A glutamate on a loop between two helices stands out in this site on the target, a DUF1878 family protein from Bacillaceae. The binder is a nanobody that meets both this loop and the neighbouring helical surface.

Target sequence: MDSLEKRLATLEYYHTLMLQMIEPNRFPFYHLVMERGLTREEIEELYAICDELTYLHEEQKAQGLVIFTDLLTQFAGQLNEKLEIVETVQALSKQGLYKSLMNDFIALM

Starting nanobody: QLQLVESGGGLVQAGGSMRLSCAASRNIDQFRAGWHRQAPGKQRELVAQIRGTYIKYADSVKGRFTISRDNTKNTVYLQMNSLKVEDTAVYYCAALDLYNFERYWGQGTQVTVSS

Predicted structure:
Amino acid sequence: MDSLEKRLATLEYYHTLMLQMIEPNRFPFYHLVMERGLTREEIEELYAICDELTYLHEEQKAQGLVIFTDLLTQFAGQLNEKLEIVETVQALSKQGLYKSLMNDFIALM
Amino acid sequence: QLQLVESGGGLVQAGGSMRLSCAASRNIDQFRAGWHRQAPGKQRELVAQIRGTYIKYADSVKGRFTISRDNTKNTVYLQMNSLKVEDTAVYYCAALDLYNFERYWGQGTQVTVSS
Repeated sequence: MDSLEKRLATLEYYHTLMLQMIEPNRFPFYHLVMERGLTREEIEELYAICDELTYLHEEQKAQGLVIFTDLLTQFAGQLNEKLEIVETVQALSKQGLYKSLMNDFIALM
Repeated sequence: QLQLVESGGGLVQAGGSMRLSCAASRNIDQFRAGWHRQAPGKQRELVAQIRGTYIKYADSVKGRFTISRDNTKNTVYLQMNSLKVEDTAVYYCAALDLYNFERYWGQGTQVTVSS
């Protein structure tokens, strides 16, 4: 217990040091999730949300839709409370993750 | 503007129950509503949130706490059962506007669980 707590504190310190070494402009989404302390499970949940929304986005575009407010409200409603909506959309887009979906969200902002 | 006012906090013995209420100043249908808590010396954490029929709980409260809303009264509830000393915290009502992404917080209500 004491050894485990000491090891955890050391790793948390190393995490802080690594954030100082990373250029945020190249990996803004990774920087964001590390700064906000998302767990692996929370990040995977976010990817699952974005995967589902990407599927719906492709279907809606095939049906002729060009405005995706309903998808953005769904994203906002499901996004982990640790993250801010506009900041996360911008970070994902800039890092090239879910870029088509995120760019259409940015257009609504 | 949205105003949120919590009520129902206080002192309760471990194993007891308590219901928190959060009255909103207007209709909250277009909001994700929720409860957060902050224990002394700890970071504020999500307890429960509700958006329409979608509900999420923190792992530490699953099975013991129930969030609900009454849209006719613009009120969100947190029913807390089987309370533990570690549930002692200031509980905050929160709402996120799903269209403009503005967040609103209540001033908090103290919940103290004695052993």

Residues are numbered sequentially along each chain, without an antibody numbering scheme. Every edit is made in the binder, and each step is compared with the reference, the best design up to that point. All structures and binding effects here are computed rather than measured, and they may be mistaken.

## Step 1: R32H

Arg32 in CDR1 forms a salt bridge with target Glu81, rests against Gly77 and hydrogen-bonds to the backbone of Ala76, Gly77 and Leu79. The R32H variant's predicted engagement with the target fades sharply. No reliable bound arrangement emerges. Histidine is shorter and mostly uncharged, so it probably cannot serve both the backbone and the glutamate.

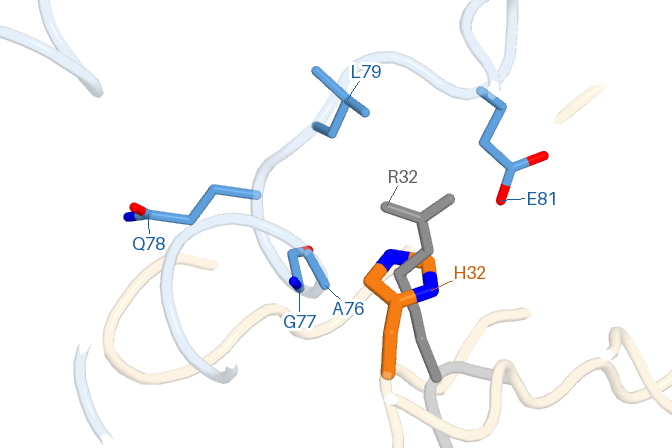
R32H, with the old side chain in gray, the new one in orange, and target Ala76, Gly77, Gln78, Leu79 and Glu81 in blue. Throughout, dashed lines are the polar contacts of just the one model drawn; a bond that most other predictions lack is treated as absent in the text.

## Step 2: R103N

Arg103 in CDR3 pairs with target Glu81 and Glu84 and hydrogen-bonds to the backbone of Leu83. If the binder takes on R103N, its engagement is expected to be severely impaired. The variant cannot be placed on the target with confidence. Asparagine presumably lacks the charge and reach that suit this acidic loop.

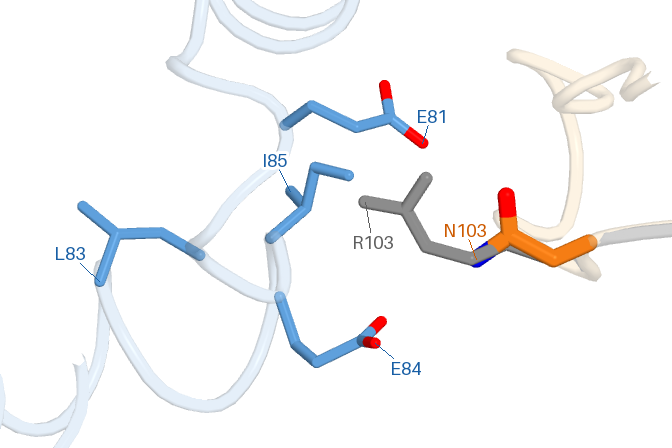
R103N overlaid on the reference pose, near target Glu81, Leu83, Glu84 and Ile85.

## Step 3: Y99E

Tyr99 in CDR3 lies against target Thr73. Bottom line on Y99E: much poorer predicted binding. The modelled complex is too uncertain to give new contacts. A likely cause is that glutamate removes a broad ring and brings a charge that is costly to bury against the helix.

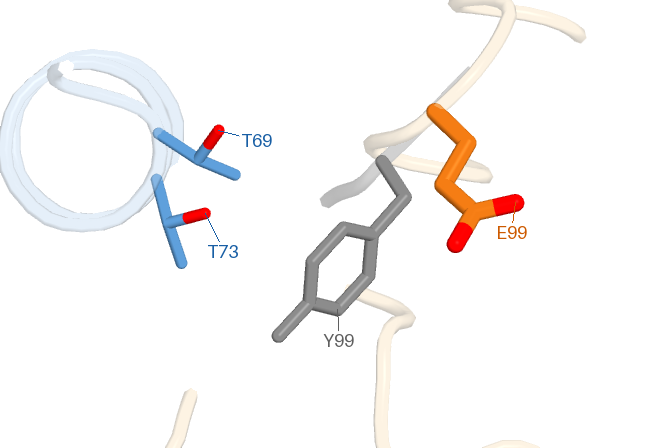
Y99E beside target Thr69 and Thr73.

## Step 4: L98I

Leu98 in CDR3 touches target Ala76. L98I is evaluated for its effect on binding, and the computed call is strongly unfavorable. No dependable pose remains to explain why so modest an edit costs so much. Isoleucine is as large as leucine but branches earlier, and that shape may fit poorly here.

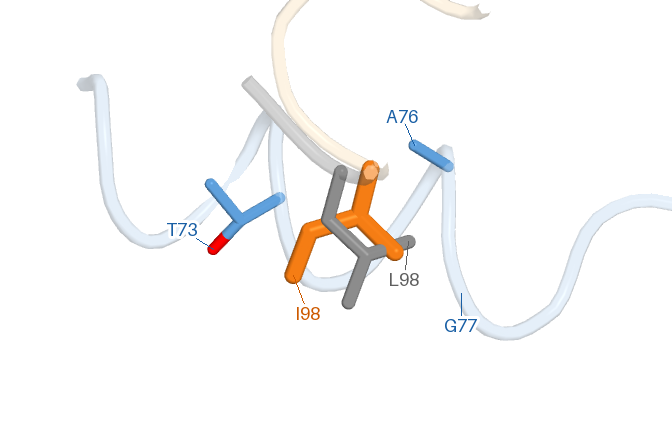
L98I overlaid on the reference pose, near target Thr73, Ala76 and Gly77.

## Step 5: Q49K

Gln49 in CDR2 only grazes target Gly77 and Glu81. Predicted binding with Q49K improves, and this variant becomes the reference. Lys49 hydrogen-bonds to the backbone of target Gln78 and Leu79. Its longer, positively charged side chain probably suits these carbonyls and the nearby acid. Elsewhere, binder Leu46 gains contact with target Glu81 and binder Leu98 with target Thr73, while binder Arg51 loses contact with target Gly77.

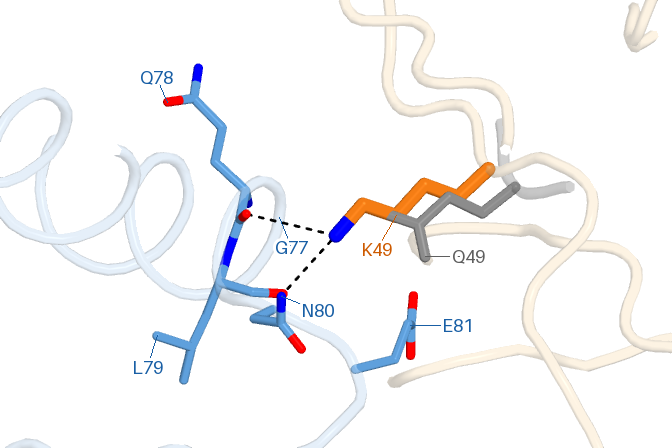
Q49K beside the target stretch from Gly77 to Glu81.

## Step 6: R32Y

In the reference, binder Arg32 still pairs with target Glu81, touches Gly77 and bonds to the backbone of Ala76 and Leu79. The R32Y variant's engagement is predicted to drop steeply. As with histidine, no convincing complex forms in the model. This suggests that a ring, even a polar one, is a poor substitute for arginine's charge and hydrogen-bond donors.

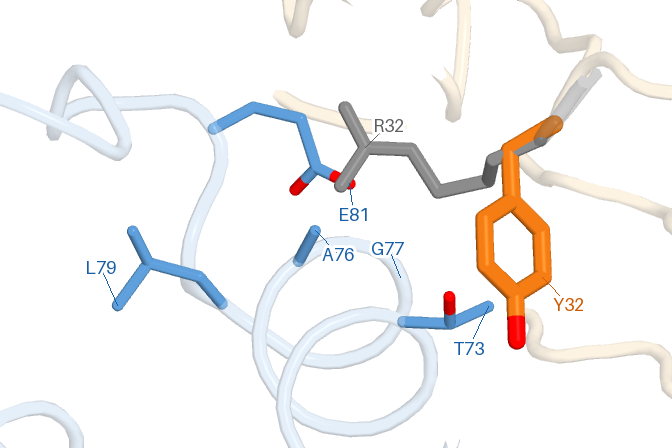
R32Y among target Thr73, Ala76, Gly77, Leu79 and Glu81.

## Step 7: F101R

Phe101 in CDR3 sits in a nonpolar patch formed by target Leu72, Ala76, Ile85, Val86 and Met109. If the binder takes on F101R, its modelled engagement is greatly weakened. Its position on the target becomes uncertain. Although acidic residues lie close by, this patch probably offers a buried positive charge little compensation.

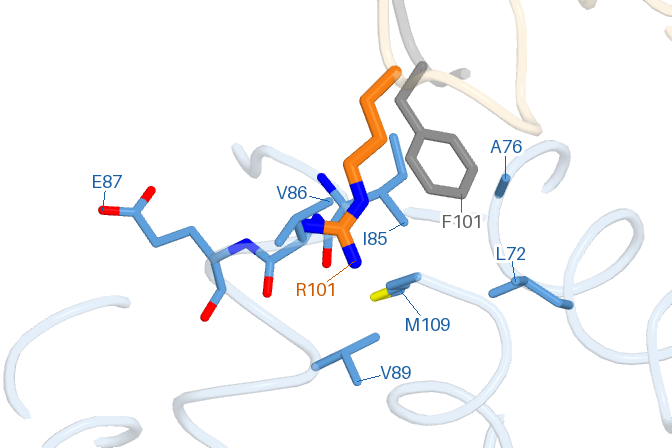
F101R overlaid on the reference pose, with target residues including Leu72, Ile85, Val86, Glu87 and Met109.

## Step 8: F101I

F101I puts an aliphatic side chain where binder Phe101 meets the same patch. The bottom line is far poorer predicted binding. No trustworthy pose results. Hydrophobicity alone appears insufficient, perhaps because a smaller, branched side chain cannot cover the surface as the flat ring does.

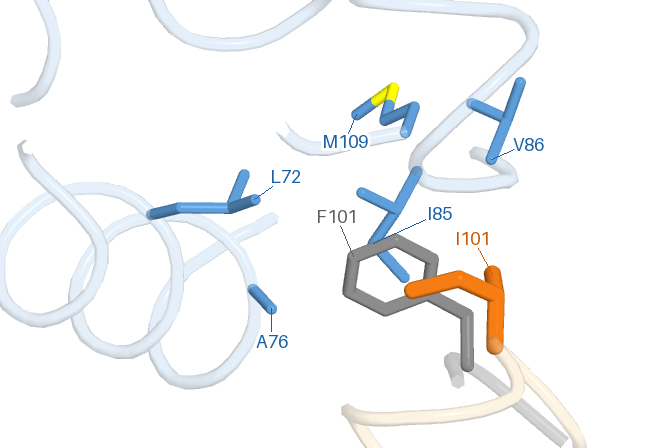
F101I overlaid on the reference pose, among target Leu72, Ala76, Ile85, Val86 and Met109.

## Step 9: Y54I

Tyr54 in CDR2 leans on target Gln78. For Y54I, the computed call on binding is strongly unfavorable. The variant has no well-defined placement. The tyrosine ring may give the glutamine a flat face that isoleucine cannot supply, though that contact hardly explains the size of the loss.

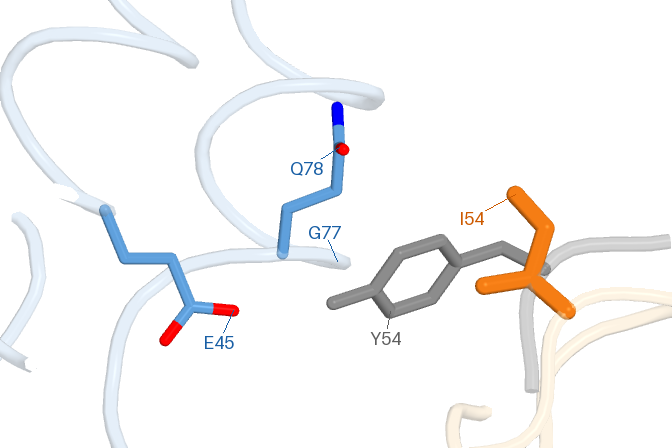
Y54I near target Glu45, Gly77 and Gln78.

## Step 10: R51F

Arg51 in CDR2 now touches target Thr73 and hydrogen-bonds to it. Modelled binding with R51F improves, so the edit joins Q49K in the reference. Phe51 spreads across target Thr73, Gln74 and Gly77. Glycine leaves an open spot on the helix, and covering it with a ring plausibly outweighs the lost hydrogen bond. Binder Lys49 also gains contact with target Glu81, while binder Tyr99 loses touch with target Thr69 and Thr73.

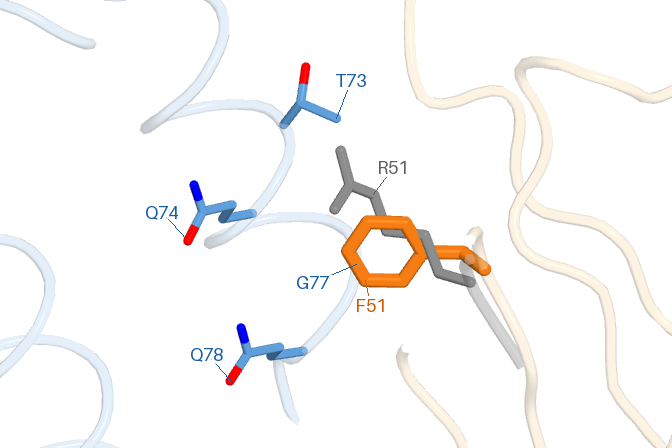
R51F beside target Thr73, Gln74, Gly77 and Gln78.

## Step 11: Y54S

Binder Tyr54 still rests on target Gln78. The Y54S variant's engagement is expected to fade. Ser54 makes no consistent contact with the target, probably because it is too short. Taken with the isoleucine result, this suggests that the large ring is useful here.

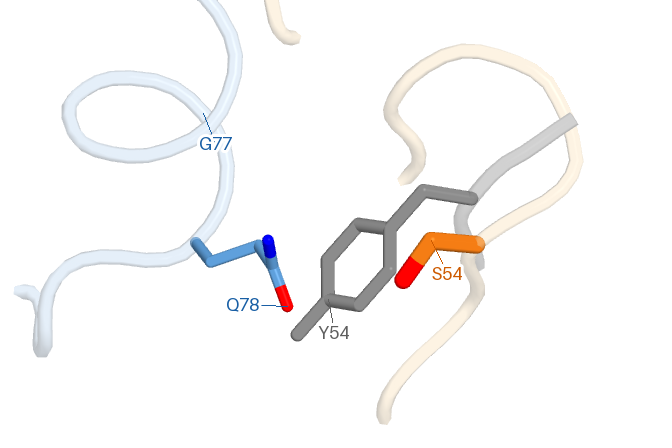
Y54S near target Gly77 and Gln78.

## Step 12: F101I

F101I comes up again, now with Phe51 in place and binder Phe101 touching target Leu72, Ala76, Ile85 and Val86. If the binder takes on this edit, its predicted engagement is again badly impaired. The complex is once more poorly defined, so the added packing in CDR2 apparently cannot make up for losing this ring.

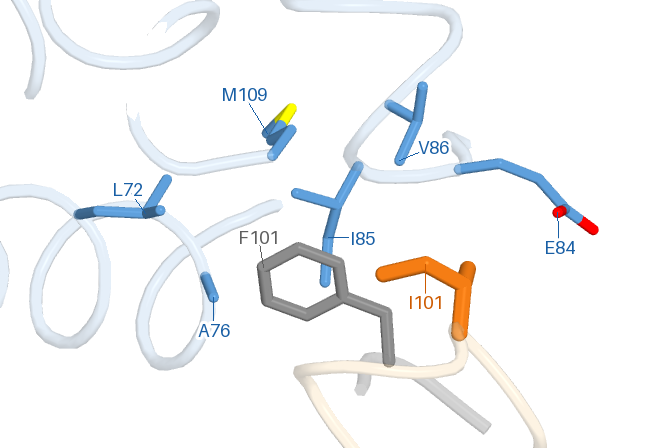
F101I among target Leu72, Ala76, Glu84, Ile85, Val86 and Met109.

## Step 13: L96F

Leu96 in CDR3 nestles against target Ile85. Bottom line on L96F: much weaker computed binding. There is no reliable pose from which to read contacts. Both side chains are nonpolar, so the likeliest problem is that the bulkier, stiffer ring has too little room.

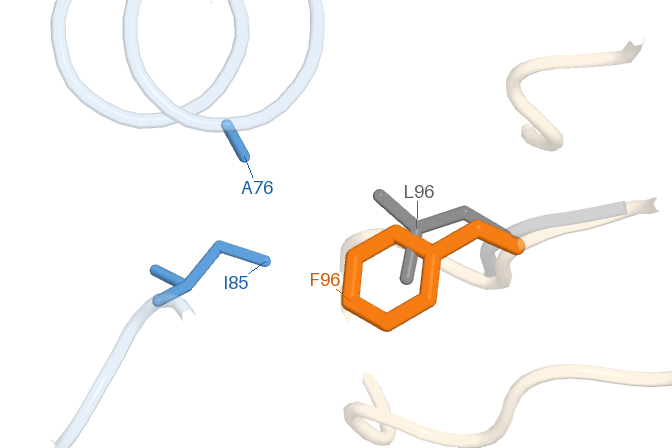
L96F overlaid on the reference pose, near target Ala76 and Ile85.

## Step 14: F101Y

F101Y adds a hydroxyl to the binder ring that contacts target Leu72, Ala76, Ile85 and Val86. The predicted effect on binding is unfavorable. Tyr101 keeps target Ile85 and Val86 but loses Leu72 and Ala76. The ring seems to preserve part of the fit, while the hydroxyl may shift it by adding length and polarity in a nonpolar setting.

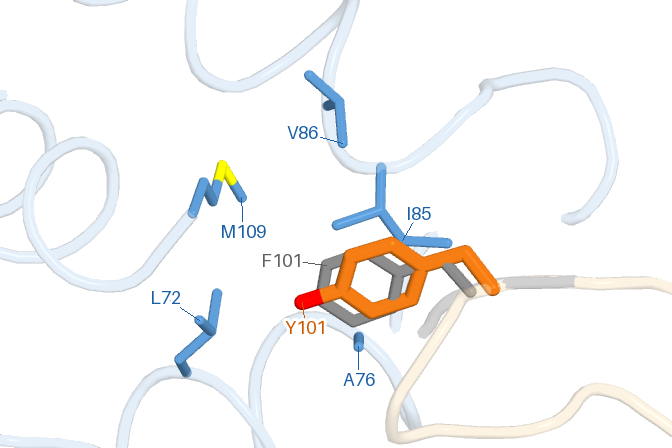
F101Y among target Leu72, Ala76, Ile85, Val86 and Met109.

## Step 15: F101L

F101L replaces that same binder ring on the target's nonpolar patch with leucine. Computed binding worsens greatly. The model settles on no credible complex. Leucine branches differently from isoleucine yet fares similarly, which points to the missing ring as the common cause.

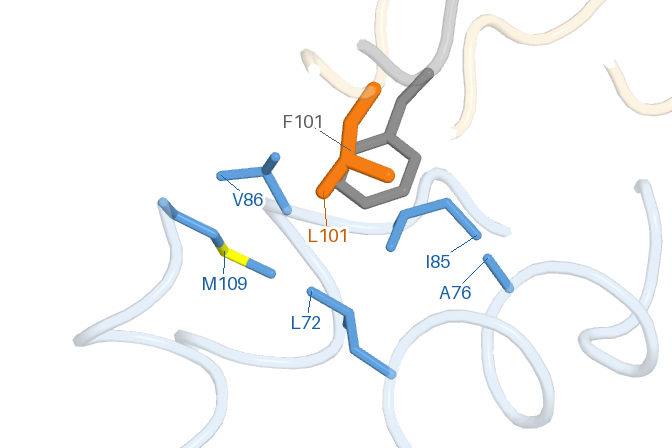
F101L among target Leu72, Ala76, Ile85, Val86 and Met109.

## Step 16: L98V

Binder Leu98 now lies against target Thr73, Ala76 and Gly77. The L98V variant's predicted engagement intensifies greatly, and it becomes the reference. Val98 keeps target Thr73 and Ala76. Binder Tyr99 regains target Thr69 and Thr73, while binder Arg32 loses a hydrogen bond to the backbone of target Gly77.

A smaller side chain may let CDR3 settle closer to the helix. Isoleucine shares valine's early branch, so its extra carbon could explain the opposite result in step 4, although that edit was made without Lys49 and Phe51.

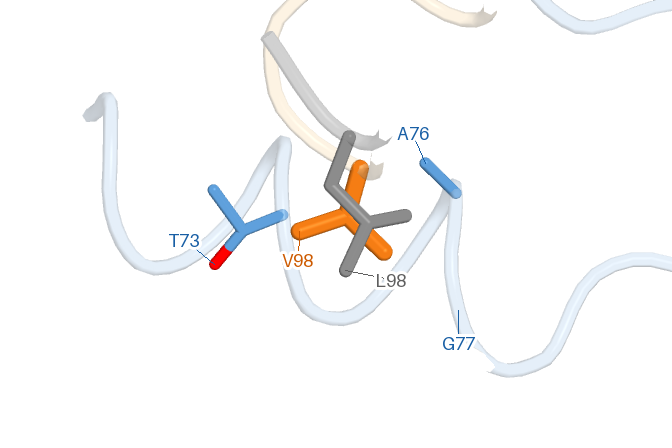
L98V beside target Thr73, Ala76 and Gly77.

## The resulting design

The best design of the series carries Q49K+R51F+L98V. It is predicted to bind far better than the starting nanobody, and its interface is modelled with confidence.

Final nanobody: QLQLVESGGGLVQAGGSMRLSCAASRNIDQFRAGWHRQAPGKQRELVAKIFGTYIKYADSVKGRFTISRDNTKNTVYLQMNSLKVEDTAVYYCAALDVYNFERYWGQGTQVTVSS

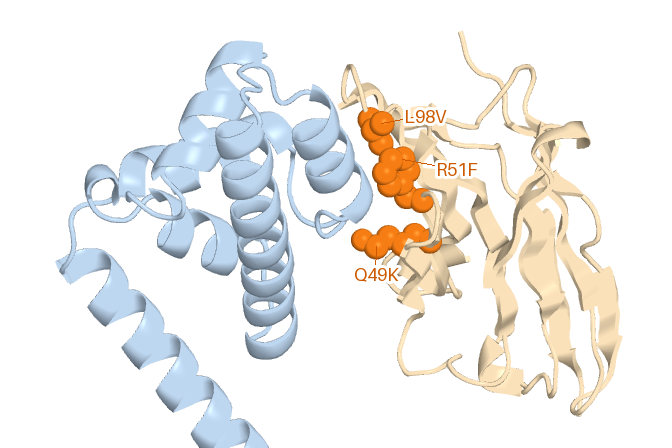
The whole final complex, with the target in pale blue, the binder in pale orange and the side chains of Q49K+R51F+L98V as orange spheres.

## What the target wants

Along the target's acidic loop, the predictions favor long, positively charged side chains that also bond to the backbone. In the final design, binder Arg32 and Lys49 pair with target Glu81 and reach the backbone around Leu79. Binder Arg103 does the same with target Glu84 and the Leu83 backbone. Binder Lys56 pairs with target Glu45, though no edit tests its importance.

On the helices, the predictions favor closely fitted packing. Binder position 101 prefers phenylalanine for the patch of target Leu72, Ala76, Ile85, Val86 and Met109. Aromatic rings at binder positions 51, 54 and 99 cover the target helix from Thr69 to Gln78. A compact valine at binder position 98 suits target Thr73 and Ala76, and leucine at binder position 96 suits target Ile85.

The predictions argue against giving up the binder's arginines at 32 and 103, putting charge at 99 or 101, and removing the rings at 54 and 101. They also disfavor a hydroxyl on the ring at 101, phenylalanine at 96 and isoleucine at 98, where size and shape appear to matter as much as hydrophobicity.